The target is the HTH cro/C1-type domain-containing protein from Mesoterricola silvestris.

Target sequence: MAVRILGGTPMNDQDAPFFQALGSRIASARKALNRTQQELADQLGVAQQTYAKWEMGRARIQVDMLPRLAQGLQVSMDELVGVKTGPQPKRGPANNFEKRIERMRKLPRTKQQLILDMLDAFLAKASH

Starting minibinder sequence: SSFEEELAFALYALDEVIDYIENGNEFSDDFDWMSPDTQRRLGRALDENDAEAFVEIFEAAAAQ

Predicted complex (target, then binder):
Amino acid sequence: MAVRILGGTPMNDQDAPFFQALGSRIASARKALNRTQQELADQLGVAQQTYAKWEMGRARIQVDMLPRLAQGLQVSMDELVGVKTGPQPKRGPANNFEKRIERMRKLPRTKQQLILDMLDAFLAKASH
Amino acid sequence: SSFEEELAFALYALDEVIDYIENGNEFSDDFDWMSPDTQRRLGRALDENDAEAFVEIFEAAAAQ
Repeated sequence: MAVRILGGTPMNDQDAPFFQALGSRIASARKALNRTQQELADQLGVAQQTYAKWEMGRARIQVDMLPRLAQGLQVSMDELVGVKTGPQPKRGPANNFEKRIERMRKLPRTKQQLILDMLDAFLAKASH
Repeated sequence: SSFEEELAFALYALDEVIDYIENGNEFSDDFDWMSPDTQRRLGRALDENDAEAFVEIFEAAAAQ
């Protein structure tokens, strides 16, 4: 398990999917509250850049921060960490992908191509 | 895996670009963590349809 370790960056391939999924849930919950990243960062006592990296899945979140984050986002700890014990949420990965496709279809064709080219460029750069 | 990680990062960036275009070519407050100069460079890349420039600038800013 040779990986980047310590706060501020993902540790390894096995840990990164967890923090990326967590970051996605954090971003969704914040946007549902109509709050900015700066507002949440101020409330949590962290820099906005640190908070933004959490949402991007580019940084580990210390475990003792999770309860405060759940409180600030007004979600349960179970919802924040992805424990599914009740009715399934409608916003699974496949559902999010379909919503992206619908939004892209409404854009001008040149912007649709731009977005596809961006995806290709991101994936070609891998691990940077 | 490494592919899933890069895809999730790309999709995060993609959602922000879609927001930019939908909002009349203006970045949301989610980009306030980047300097005004970085935001101008990202916006120029999008306006010029320069996907590689956008990705280079965005990845460099996110790695800080």

Every structure and binding outcome here is a computational prediction, and none comes from an experiment.

## Positions 5 and 59

What does E5I/E59R do? Predicted binding stays about the same, so the parent sequence stands. In the binder's first helix, I5 removes a likely repulsion with target D13 but gives up contacts with A16 and Q20. In its third helix, R59 adds hydrogen bonds to the target backbone at A121 and F122, yet brings positive charge near K125. The pose shifts, and gains and losses may cancel.

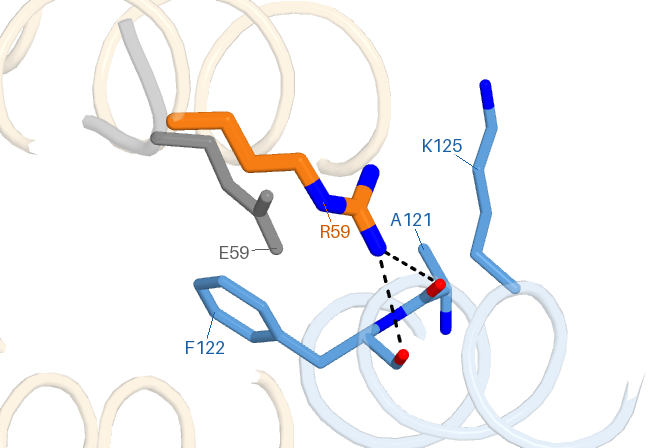
E59R near target A121, F122 and K125, with the old binder overlaid on the new pose (old side chain gray, new orange, target residues blue). Dashes in these pictures mark polar contacts in a single prediction; the text follows the consensus of the predictions, so the two can differ.

## Position 49

How does N49D fare? The modelled interaction is essentially unchanged. This binder loop residue trades a hydrogen bond to target K111 for a salt bridge, apparently an even exchange, and N49 stays.

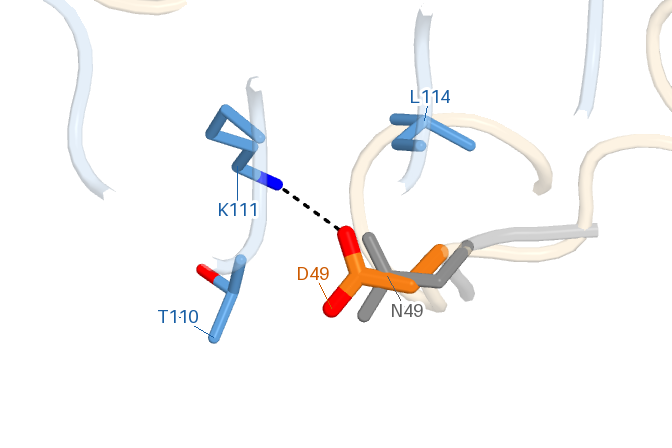
N49D beside target T110, K111 and L114.

## Positions 21 and 46

What happens with I21L/L46D? The modelled interaction gets much weaker, and the candidate has no reliable pose. In the parent sequence, I21 rests against target L107 and K111, while L46, in the second helix, makes a backbone hydrogen bond to K111. Aspartate could disturb hydrophobic packing nearby, but neither mutation is tested alone.

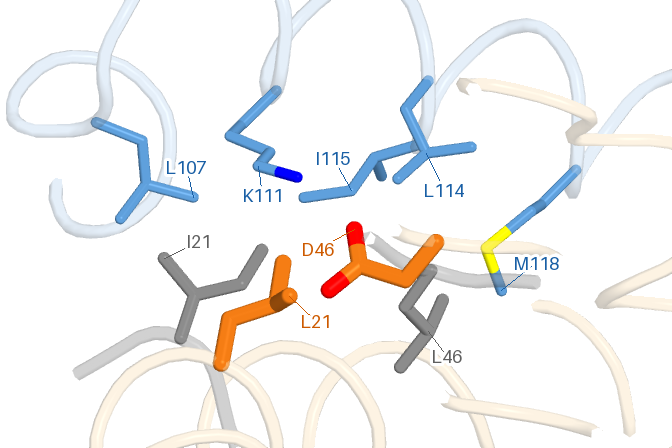
I21L/L46D overlaid on the parent's pose, near target L107, K111, L114, I115 and M118.

## Positions 9 and 55

And F9W/V55M? This pair is predicted to weaken binding, with an uncertain pose, and is dropped. Binder F9 originally touches target R58 and F122, and V55 nestles among M118, A121, F122 and K125. Both replacements are larger, so crowding is one possible cause.

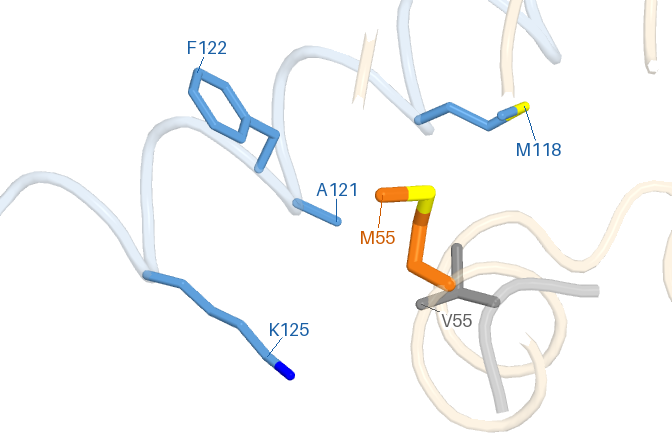
V55M with target M118, A121, F122 and K125.

## Position 16

Does E16V make a difference? Predicted binding hardly moves, and E16 stays. Valine loses the salt bridge to target K31 and finds no lasting partner. That bridge may matter little, or new contacts from binder L14 and V17 may compensate.

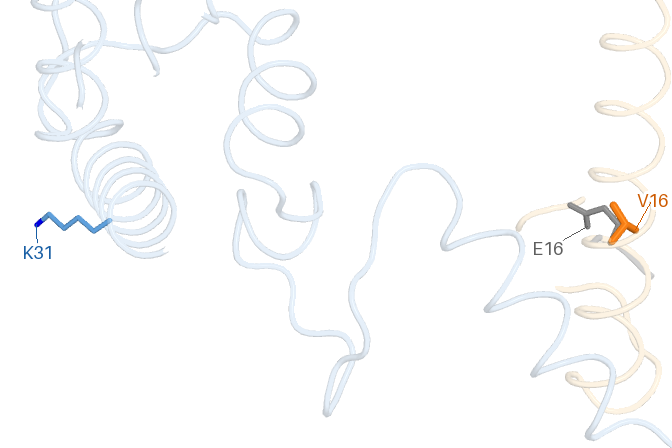
E16V and target K31.

## Positions 7 and 46

What comes of L7R/L46Y? The modelled interaction weakens, leaving no dependable pose, and the parent sequence remains. Binder L7 only grazes target L119 and L123, but arginine would put a charge beside these hydrophobic residues. Tyrosine adds bulk where L46 bonds to the target's K111. Either could be responsible.

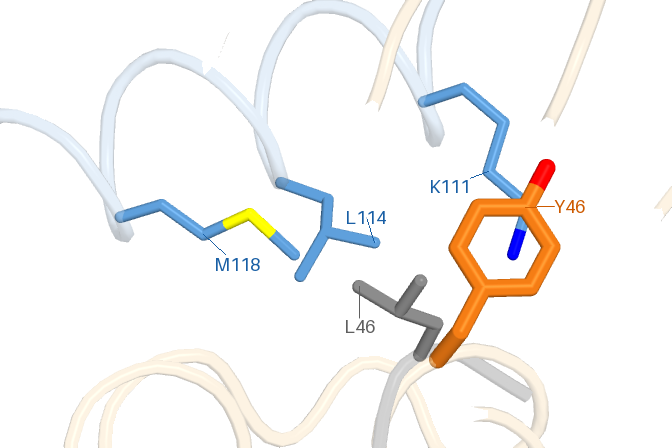
L46Y near target K111, L114 and M118.

## Position 64

What about Q64I, at the binder's tip? It leaves predicted binding about level and is not kept. A backbone hydrogen bond to target K53 gives way to glancing contact with Q49 and K53, suggesting this end contributes little.

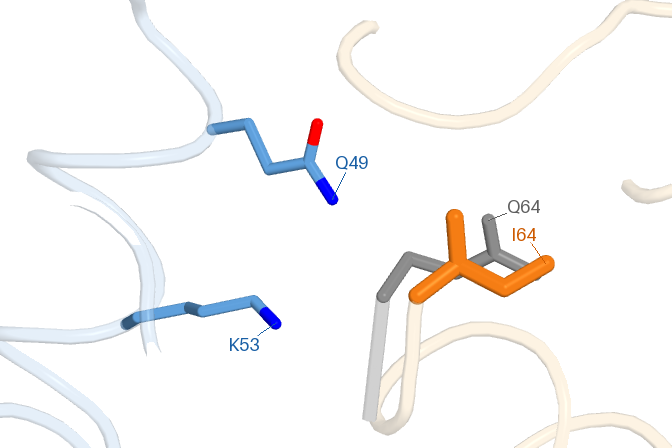
Q64I beside target Q49 and K53.

## Positions 14 and 59

Where does L14V/E59S lead? It is predicted to strengthen binding and becomes the parent sequence. V14 keeps leucine's contact with target I115, which binder V17 now reaches too. S59 only brushes target M1 and F122, whereas glutamate lay against F122. Smaller side chains may let the helices settle better, though the contacts offer no clear explanation.

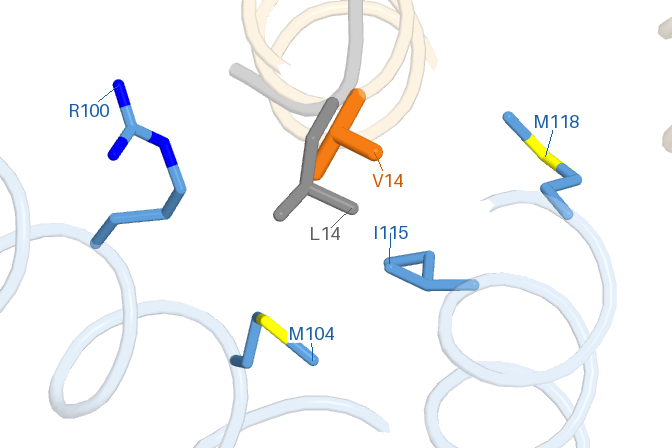
L14V among target R100, M104, I115 and M118.

## Positions 14 and 56

How does V14Y/E56D compare? The modelled interaction holds about steady, so neither mutation is adopted. Y14 reaches beyond target I115 to R100, M104 and L119, and hydrogen-bonds to the R100 backbone. D56 preserves the salt bridge to target K125. There seems to be room for a ring at position 14, but extra contacts need not improve a design.

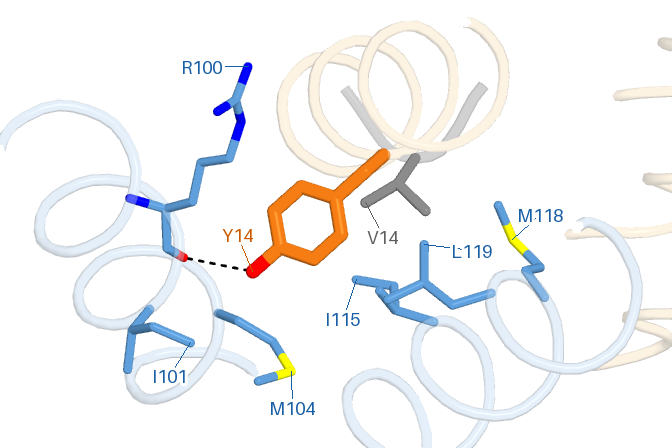
V14Y with target R100, I101, M104, I115, M118 and L119.

## Positions 50 and 55

What follows from D50H/V55T? Predicted binding is little changed, and the parent sequence stays. The binder's loop residue 50 skims target L114 either way. T55 loses target M118 but retains A121, F122 and K125, perhaps because threonine closely matches valine's shape.

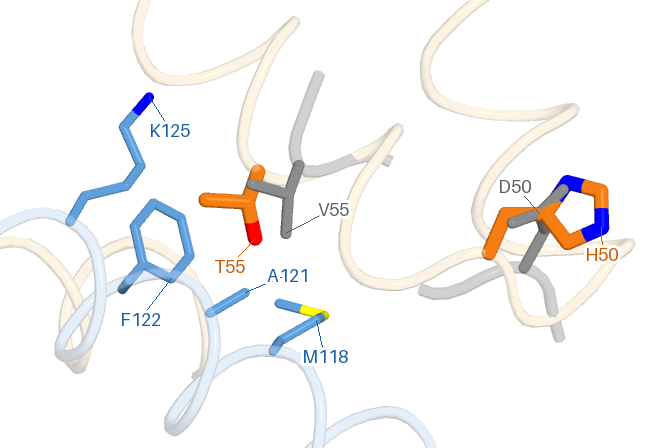
The D50H/V55T candidate near target M118, A121, F122 and K125.

## Positions 55 and 58

What does V55I/F58L bring? Binding is predicted to weaken, and the pair is discarded. I55 keeps target M118 and F122 but loses A121 and K125. L58 no longer holds the contact that phenylalanine made with F122, and binder E56 loses its salt bridge to K125. The third helix appears to fit less well.

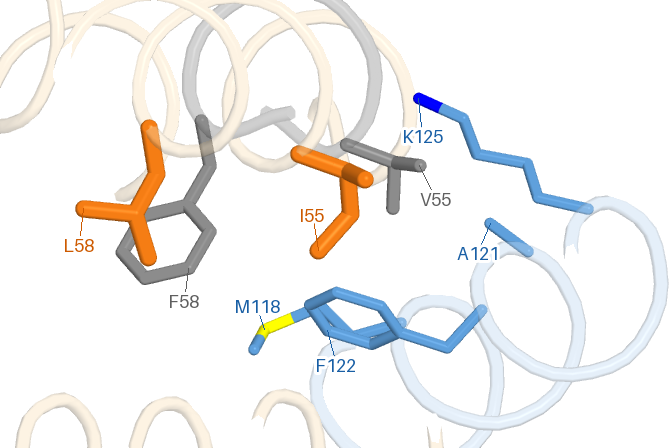
V55I/F58L facing target M118, A121, F122 and K125.

## Positions 9 and 46

How about F9W/L46Q? The modelled interaction becomes far weaker, without a trustworthy pose. The mutations enlarge a ring that touches target M1, R58 and F122, and replace the leucine whose backbone bonds to K111. Both positions have figured in earlier setbacks, but always alongside another mutation, so blame remains unassigned.

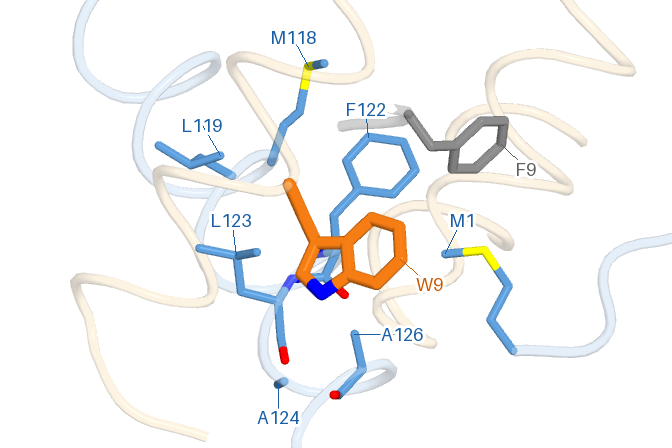
F9W overlaid on the parent's pose, with target M1, M118, L119, F122, L123, A124 and A126.

## Positions 3 and 6

What is the effect of F3Y/E6Q? It is predicted to strengthen binding greatly, giving a new parent sequence. F3 had only a light touch on target L123. Y3 lies against L123 and A21 and hydrogen-bonds to the V81 backbone, a role suited to tyrosine's hydroxyl. Q6 sheds a charge while keeping contact with target A126.

The pose shifts, bringing binder L7 onto target F18, and binder L11 onto F97 and L119. Tyrosine plausibly anchors this arrangement, although Q6 may contribute too.

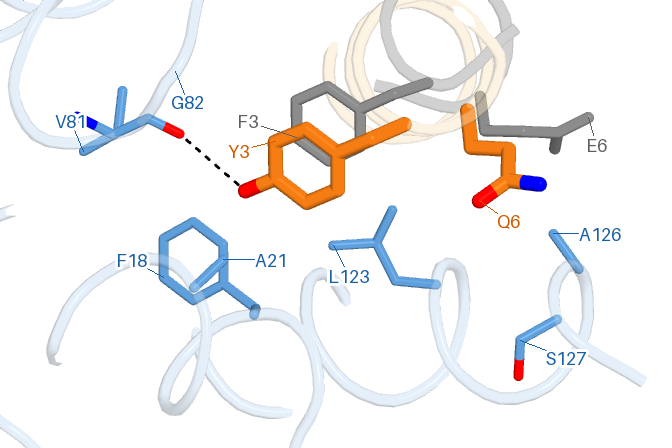
F3Y/E6Q near target F18, A21, V81, G82, L123, A126 and S127, with the old binder overlaid on the new pose.

## Positions 7 and 54

What changes with L7T/F54V? The modelled interaction gets weaker, so both mutations are set aside. T7 keeps target V83 but loses F18, while V54 keeps M118 but loses F122. Each shorter side chain gives up an aromatic partner, probably leaving hydrophobic surface less well covered.

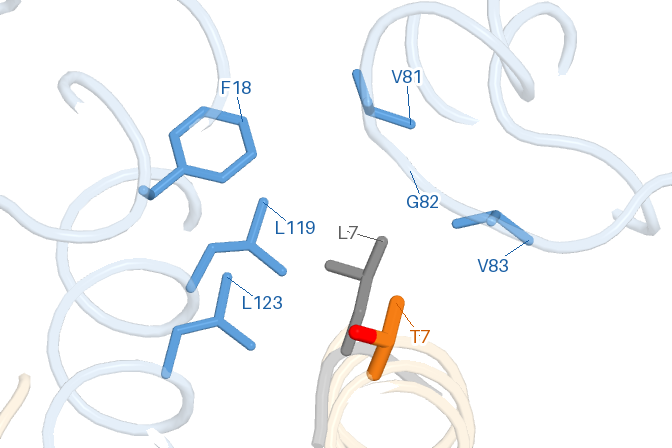
L7T among target F18, V81, G82, V83, L119 and L123.

## Position 13

How does A13G turn out? This single mutation is predicted to strengthen binding and joins the parent sequence. Alanine sat against target F122, whereas glycine only grazes it and M118. Losing a methyl group might relieve crowding, but glycine usually destabilizes helices, and the contacts do not explain the gain.

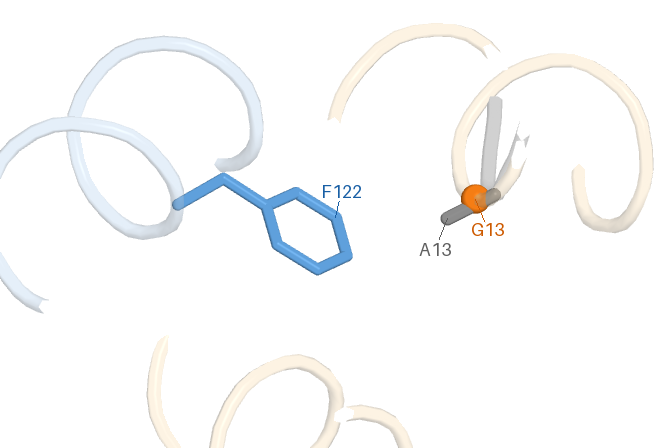
A13G beside target F122.

## Positions 54 and 55

And what of F54L/V55I? Predicted binding weakens sharply, and the candidate is rejected. L54 leaves target M118 and F122 for L114, while I55 loses F122 and K125. The pose shifts, and binder Y3 loses both target A21 and its hydrogen bond to V81. Even conservative swaps here seem able to unsettle distant contacts.

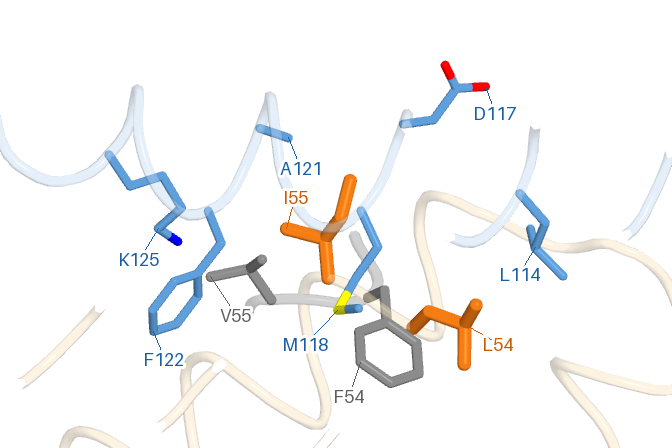
F54L/V55I with target L114, D117, M118, A121, F122 and K125.

## What the target wants

The best design carries F3Y/E6Q/A13G/L14V/E59S. It has a confidently modelled interface and is predicted to bind far more strongly than the start.

Final sequence: SSYEEQLAFALYGVDEVIDYIENGNEFSDDFDWMSPDTQRRLGRALDENDAEAFVEIFSAAAAQ

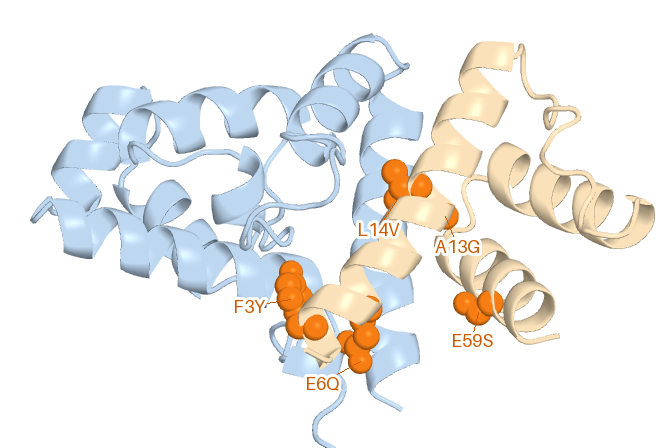
The final complex, with the target pale blue, the binder pale orange and the changed side chains as orange spheres.

The predictions favor hydrophobic cover for target M118 and F122, with phenylalanines at binder positions 9, 54 and 58, a valine-sized residue at 55 and glycine at 13. Along the first helix, they favor Y3 reaching the target's V81 backbone, paired with Q6, and L7 against target F18 and V83. Binder L11, V14, V17, I18 and I21 continue that nonpolar face, and V14 is favored together with S59.

Acidic binder residues complement the target's positive charges: D15 meets R100, D19 and E22 meet R103, and E56 meets K125. Target K111 accepts either asparagine or aspartate at binder position 49.

The predictions argue against shrinking F54 or F58, enlarging F9 or V55, making L7 polar or replacing L46. All of those warnings come from paired mutations, so each is tentative on its own.